# Designing an antibody Fv against a bacterial carrier domain-containing protein

Target, a bacterial carrier domain-containing protein: MMTDQAETKLQDIVRAALDLPRDADVTTARQTGLEAWDSLAHVSLMLAIESEFALSIDIADQIHLTSYPAIRHYLEEQGV

Starting Fv, with heavy (H:) and light (L:) chains each numbered sequentially: VH: EVQLVESGGGLVQPGGSLRLSCAASGFTLGNYAVHWVRQAPGKGLEWVARISLYDGSTRYADSVKGRFTISADTSKNTAYLQMNSLRAEDTAVYYCAKKIRDSGSGSRLVWGQGTLVTVSS VL: DIQMTQSPSSLSASVGDRVTITCRASQDISEDLINYLAWYQQKPGKAPKLLIYWADLLQSGVPSRFSGSGSGTDFTLTISSLQPEDFATYYCQQTYEYPRTFGQGTKVEIK

The two are predicted to dock like this:
């Protein structure tokens, strides 16, 4: 489970990359249920996550990270 | 050359203490977690602890909670496992493991060669 | 804690055989179409080596004869054509939650 600080940063990144309001609840966001999460937004989101957390995300992993819960769990697996 | 090297193992009596080191060379520790995994002689693998290098948060197996402390000193490029109140069942080879950025855009998991801790009267 | 149970505990096979090893989790270790299951290979006197993560993704540098499958609680590691260098003990690990837990291991011996 990520710390509150790390999760707040992740939520802000998701809102920014998906062009969502600052008060949007992204904790259940999924690509299949959110039109704003298109291919370009997904690439931007992955780049922003790599930059904030100083990680390299394999392309093979990026194509599976299509929901907020999956991204959160991935970051916890990497040690965020 | 990228490697992790454990050190600090040895023979200790029950109730004693040891501090293991996991020194990184060929890379800086970065934000990926450091894990300790142990293996008793002739037995399977047991995850022991991990530390986040992003924010310092830690997790422990129940069998070691309260007795072991994982830490890291990024200025020395080294993670540690402080083991107190050692018991015979803590006898194992201790490995540290960490993901690193690979050449290109991916990552890979690096393990040390292990250090033996023997807890015996 | 999530218990991981492997089957069989050991097996013997010939070079070229197809080998399967199963792993069962005591609870569902999937979320959002990701199965949080890793497979490791360990040779005597060596550290473990990651083969497969998320149940079916092959780690870079691992030969394509290794593959993983399964979902939920039941998982399989397959070696499509066993090679002499595949003599080892294999472990599954759940990465769904802490504490991380391993299966008890499966020793693969070459006849």
């Amino acid at each position: 489970m990520m710390t509150d600080q790390a999760e707040t940063k992740l939520q802000d990144i998701v809102r920014a990359a998906l062009d969502l309001p600052r008060d949007a609840d992204v904790t259940t966001a999924r690509q299949t249920g959110l039109e704003a999460w298109d291919s370009l937004a997904h690439v931007s989101l992955m780049l922003a996550i790599e930059s904030e957390f100083a990680l390299s995300i394999d392309i093979a992993d990026q194509i599976h990270l299509t929901s907020y819960p999956a991204i959160r769990h991935y970051l916890e697996e990497q040690g965020v | 050359e990228v490697q992790l090297v454990e050190s600090g193992g040895g023979l200790v009596q029950p109730g004693g203490s040891l501090r293991l080191s996991c020194a990184a060379s060929g890379f800086t520790l970065g934000n990926y977690a450091v894990h300790w995994v142990r293996q008793a002689p002739g037995k399977g693998l047991e995850w022991v602890a991990r530390i986040s290098l992003y924010d310092g948060s830690t997790r422990y197996a129940d069998s070691v909670k309260g007795r072991f402390t994982i830490s890291a000193d990024t200025s020395k490029n080294t993670a540690y496992l402080q083991m107190n109140s050692l018991r015979a069942e803590d006898t194992a080879v201790y490995y540290c493991a960490k993901k690193i950025r690979d050449s290109g855009s991916g990552s890979r998991l690096v393990w040390g060669q292990g250090t033996l801790v023997t807890v015996s009267s | 804690d999530i218990q991981m149970t492997q089957s069989p505990s050991s097996l013997s096979a010939s070079v070229g055989d197809r080998v399967t090893i199963t792993c069962r989790a005591s609870q569902d270790i999937s979320e959002d179409l990701i199965n949080y299951l890793a497979w490791y290979q360990q040779k005597p006197g060596k550290a473990p080596k990651l083969l497969i993560y998320w149940a079916d993704l092959l780690q870079s540098g691992v030969p394509s004869r290794f593959s993983g499958s399964g979902s939920g609680t039941d998982f399989t590691l397959t070696i499509s054509s066993l090679q002499p260098e595949d003599f080892a003990t294999y472990y599954c690990q759940q990465t769904y939650e802490y504490p991380r837990t391993f299966g008890q291991g499966t020793k693969v011996e070459i006849k």

All structures and binding outcomes here are predicted from modelled complexes, not measured.

## H:D102->S

With H:D102->S in place, the binder is predicted to outbind the starting design, and becomes the incumbent. Neither side chain at this CDR-H3 position steadily contacts the target, but H:N31 and H:G106 gain backbone hydrogen bonds to target A54 and S56. Removing the charge may help the loop settle.

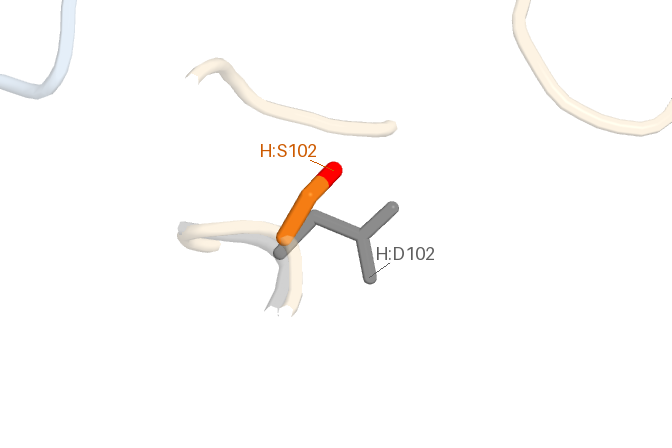
H:D102->S, with the old side chain gray and the new one orange; target residues, blue in other close-ups, are too distant to appear. Dashes in these pictures mark polar contacts in a single prediction; the text counts only contacts that most of the models share.

## H:K99->Y

The H:K99->Y mutant, set against the incumbent, is a much weaker predicted binder. The CDR-H3 lysine hydrogen-bonds to target Q78, whereas tyrosine bonds to E77 and lies against both. The newly gained bonds to A54 and S56 disappear, suggesting that the ring disturbs the surrounding fit.

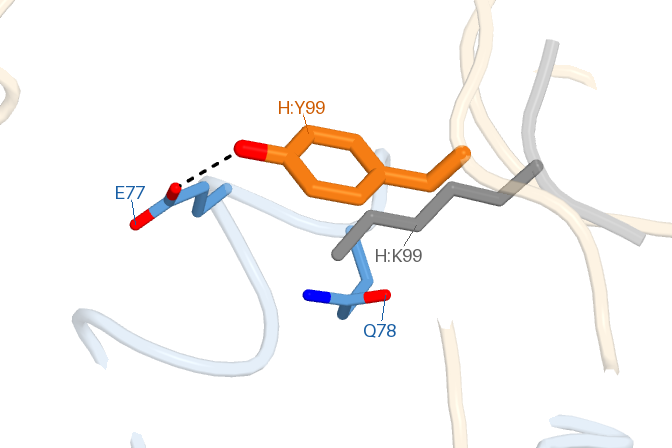
H:K99->Y beside target E77 and Q78.

## H:Y32->N

The H:Y32->N mutant, modelled with the target, seems a far weaker binder. In CDR-H1, tyrosine rests against target L55 and Q78 and hydrogen-bonds to the S56 backbone. Asparagine loses that bond and only grazes L55 and Q78, probably being too short and polar to cover this patch.

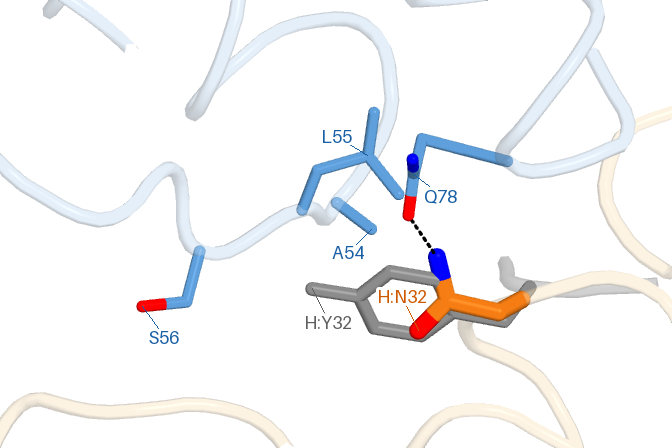
H:Y32->N with target L55, S56 and Q78.

## L:L57->R

For L:L57->R, the binding prediction is favorable, and this mutant becomes the incumbent. The CDR-L2 leucine only brushes target D61 and H64. Arginine forms a salt bridge with D61 and a hydrogen bond with H64, so a long, positive side chain appears to suit this acidic spot.

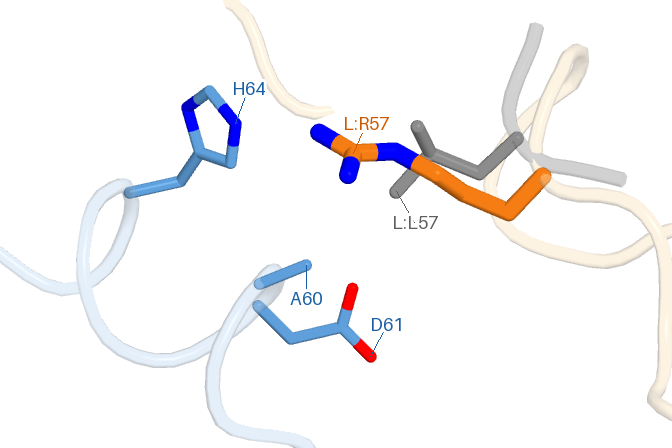
L:L57->R near target A60, D61 and H64.

## H:L53->T + H:S102->D + H:S107->T + L:R57->L

With H:L53->T + H:S102->D + H:S107->T + L:R57->L, the binder is expected to bind much less tightly. Two substitutions undo the earlier gains, and the salt bridge to target D61 and the backbone bonds to A54 and S56 vanish. H:T107 adds a backbone bond to D58, while H:T53, like the leucine before it, has no stable contact. The reversions are likely, though unisolated, causes.

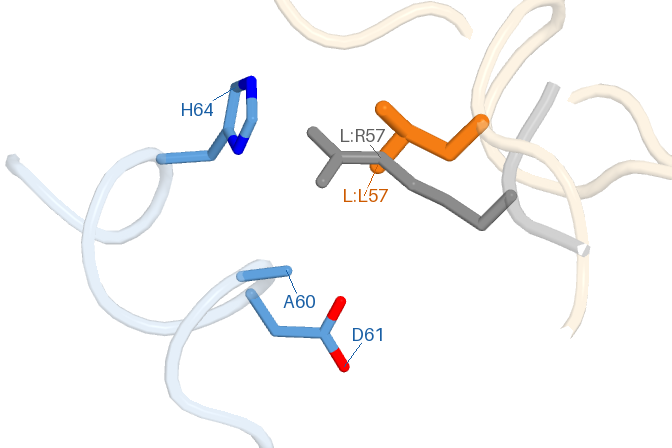
L:R57->L near target A60, D61 and H64.

## H:G30->N + H:Y54->N + L:T95->I + L:Y96->I

Introducing H:G30->N + H:Y54->N + L:T95->I + L:Y96->I sharply lowers predicted affinity. In CDR-H2, H:Y54 lies against target A6, E52, F53 and V80 and hydrogen-bonds to E52; asparagine offers only a bond to the F53 backbone. The CDR-L3 isoleucines give up hydrogen bonds to E77 and H73, and H:N30 has no lasting contact. Lost aromatic packing and lost polar bonds may both matter.

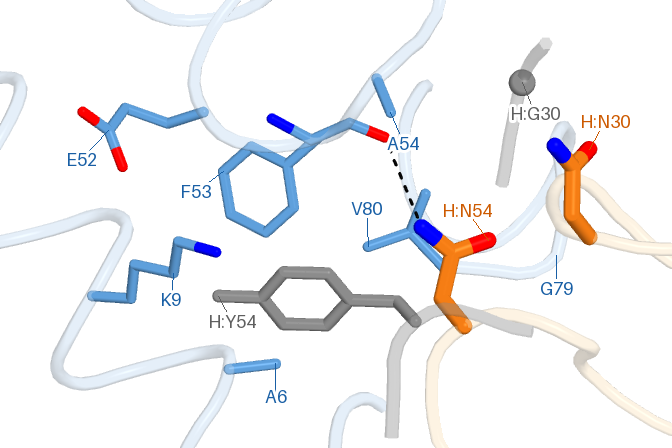
H:Y54->N + H:G30->N with target A6, E52, F53, A54 and V80.

## H:Y32->L

With H:Y32->L in place, the modelled binder underperforms the incumbent. Leucine keeps the packing against target L55 and Q78 but loses the S56 hydrogen bond, and neighboring H:A33 loses its backbone bond to Q78. The penalty is milder than with asparagine, suggesting that hydrophobic bulk does part of tyrosine's job.

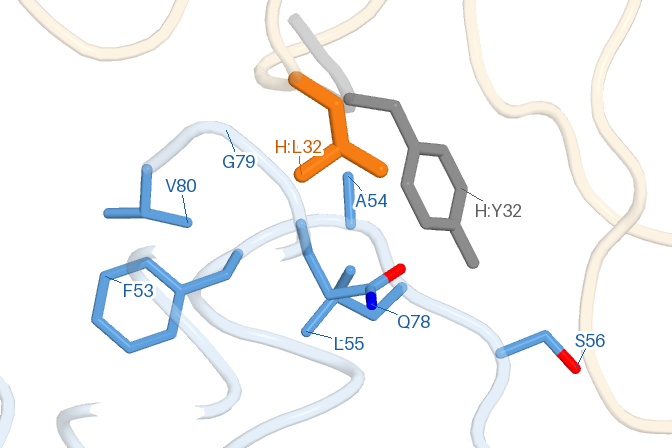
H:Y32->L with target L55, S56 and Q78.

## H:R59->V + L:I34->S + L:Y53->K + L:Y96->E

The H:R59->V + L:I34->S + L:Y53->K + L:Y96->E mutant is predicted to be far weaker than the incumbent. H:V59 loses the hydrogen bond to the backbone of target M1, L:S34 loses contact with H64, and L:E96 keeps only its backbone bond to H73. In the framework, L:K53 replaces tyrosine's packing and hydrogen bond at D61 with a salt bridge. A new charge pair apparently cannot offset these combined losses.

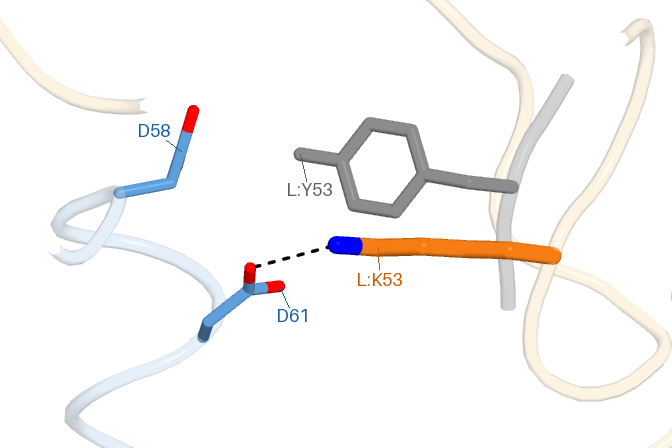
L:Y53->K near target D58 and D61.

## L:I34->V

The modelled L:I34->V mutant seems no different as a binder, and the incumbent stays. This CDR-L1 isoleucine leans on target H64, which the shorter valine hardly reaches. That contact probably contributes little.

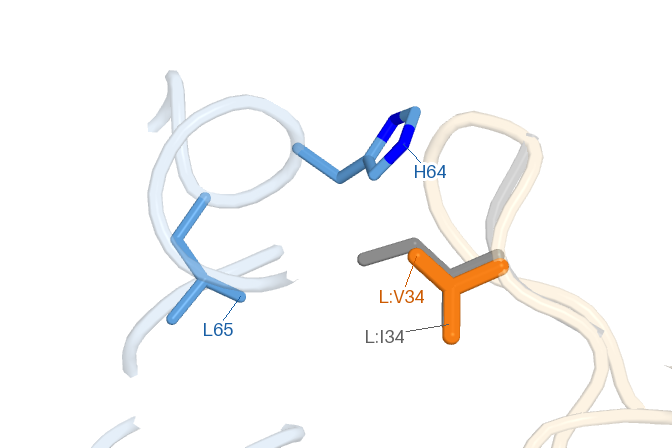
L:I34->V beside target H64 and L65.

## H:Y32->M + H:K99->P + H:G104->D + H:G106->K

For H:Y32->M + H:K99->P + H:G104->D + H:G106->K, the binding prediction is strongly unfavorable. H:M32 still packs against target L55 and Q78, and H:P99 against Q78, but their predecessors' hydrogen bonds are gone. So is the H:G106 bond to S56, and neither glycine replacement holds a contact. Adding proline while removing glycines may also reshape CDR-H3, although no single cause is isolated.

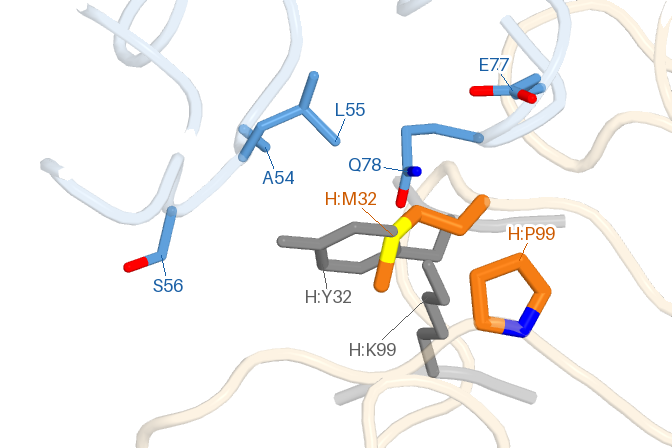
H:Y32->M + H:K99->P with target L55, S56, E77 and Q78.

## H:L29->S + L:Y36->F + L:T95->S + L:Y98->N

With H:L29->S + L:Y36->F + L:T95->S + L:Y98->N, the binder is expected to bind more tightly, and all four substitutions enter the incumbent. L:F36 preserves packing against target H73 and E77, L:S95 preserves the E77 hydrogen bond, and position H:29 stays off the interface. In CDR-L3, L:N98 hydrogen-bonds to E76, which tyrosine only skimmed. That bond could explain the gain, but the four changes share the credit.

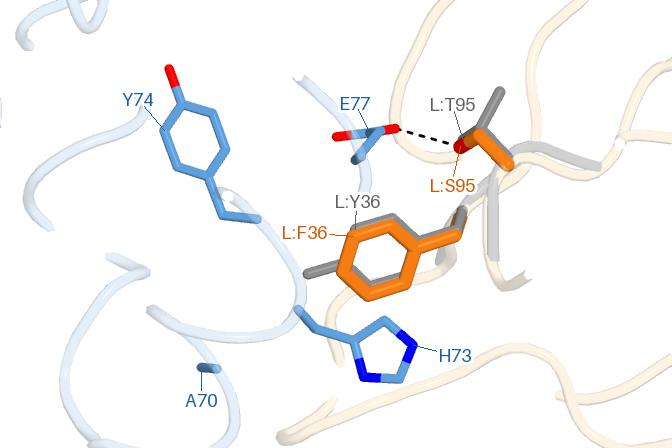
L:Y36->F + L:T95->S with target H73, Y74 and E77.

## H:R101->A + L:E31->S + L:I34->H + L:W54->H

Introducing H:R101->A + L:E31->S + L:I34->H + L:W54->H lowers computed affinity. H:A101 loses arginine's packing and its hydrogen bond to the backbone of target A54, while L:S31 no longer reaches P69. L:H34 shifts from H64 to D61 and Y74. L:H54 keeps the E77 bond and adds one to D61, but lacks tryptophan's contact with L65. The smaller side chains may cover too little surface.

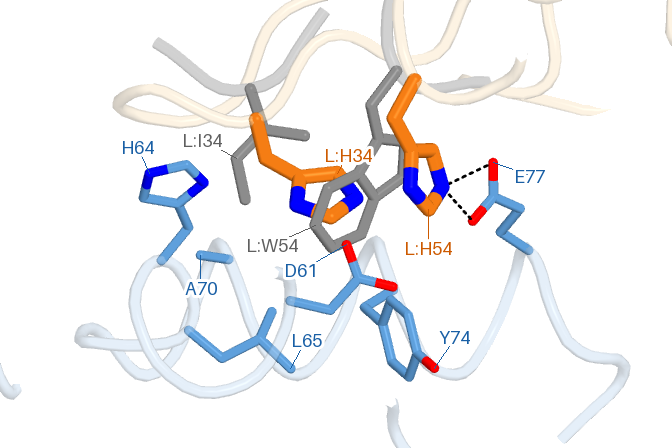
L:W54->H + L:I34->H with target D61, H64, L65, Y74 and E77.

## L:Y96->R

With L:Y96->R in place, the binder is predicted to match the incumbent, which is retained. Arginine, like tyrosine, lies against target H73 and hydrogen-bonds to it. A ring seems unnecessary here if a long side chain maintains the contact.

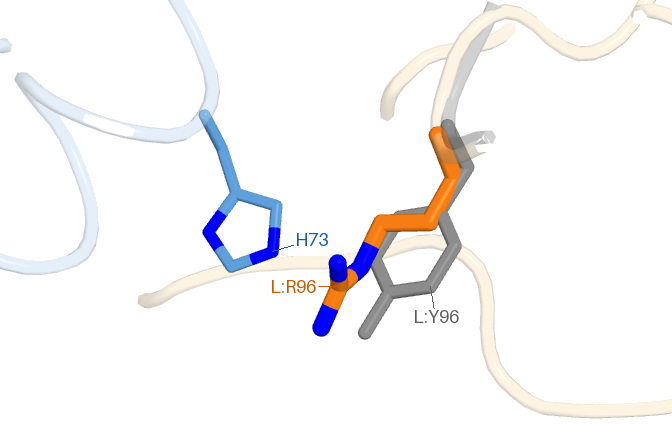
L:Y96->R beside target H73.

## H:G30->R + H:S52->R + H:R59->K + L:N98->R

The H:G30->R + H:S52->R + H:R59->K + L:N98->R mutant is a much weaker predicted binder than the incumbent. Previously, H:G30 lay near target A54, while H:S52, H:R59 and L:N98 hydrogen-bonded to G79, M1 and E76, respectively. Three new arginines might crowd the interface, but the mutant's placement is too uncertain for contacts to explain the result.

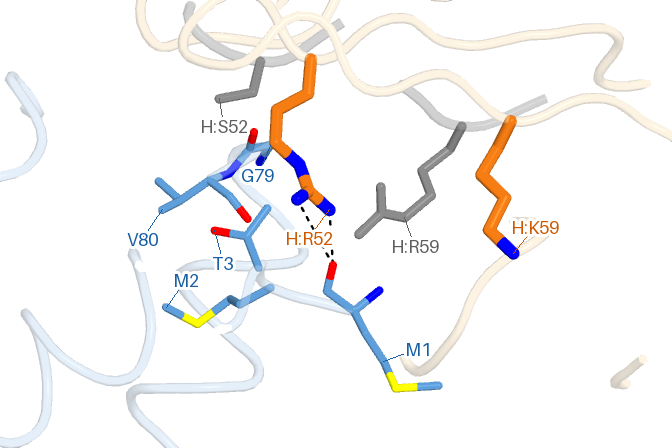
H:S52->R + H:R59->K with target M1, T3, G79 and V80.

## H:S52->G

Modelled with the target, the H:S52->G mutant seems about as strong a binder as the incumbent, and is not carried forward. Glycine loses the CDR-H2 serine's hydrogen bond to the backbone of target G79, so that bond appears dispensable.

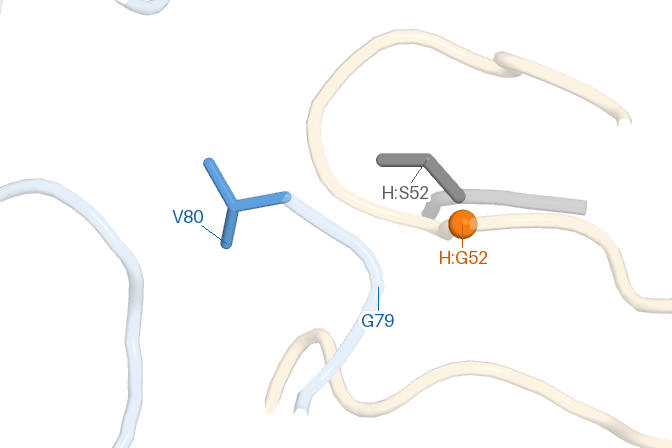
H:S52->G near target G79 and V80.

## The final design

The overall best carries H:L29->S + H:D102->S + L:Y36->F + L:L57->R + L:T95->S + L:Y98->N. It has a confidently modelled interface and is predicted to bind far better than the start.

Final sequence: VH: EVQLVESGGGLVQPGGSLRLSCAASGFTSGNYAVHWVRQAPGKGLEWVARISLYDGSTRYADSVKGRFTISADTSKNTAYLQMNSLRAEDTAVYYCAKKIRSSGSGSRLVWGQGTLVTVSS VL: DIQMTQSPSSLSASVGDRVTITCRASQDISEDLINFLAWYQQKPGKAPKLLIYWADRLQSGVPSRFSGSGSGTDFTLTISSLQPEDFATYYCQQSYENPRTFGQGTKVEIK

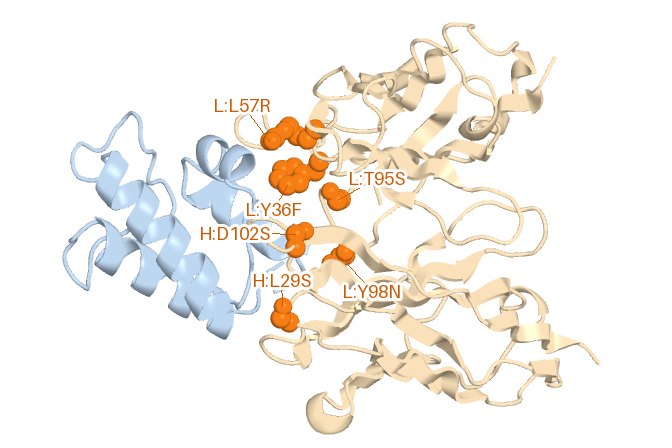
The final complex, with the target pale blue, the binder pale orange and side chains changed from the start as orange spheres.

## What the target wants

The predictions favor tyrosine at H:32, packing against target L55 and Q78 while bonding to S56, and lysine at H:99 for Q78. They also favor serine over aspartate at H:102, and arginine at L:57 to pair with target D61.

Evidence from combined substitutions is less certain. It supports large aromatics at H:54, against target F53 and V80, and at L:54, against L65 and Y74. It also supports small hydrogen-bonding side chains at L:95 and L:98, facing target E77 and E76.

Modest trimming at L:34 or H:52, or arginine at L:96, appears tolerated. The predictions weigh against shrinking H:Y32 or putting a ring at H:99 and, more tentatively, against replacing the CDR-H3 glycines or adding several bulky positive side chains at once.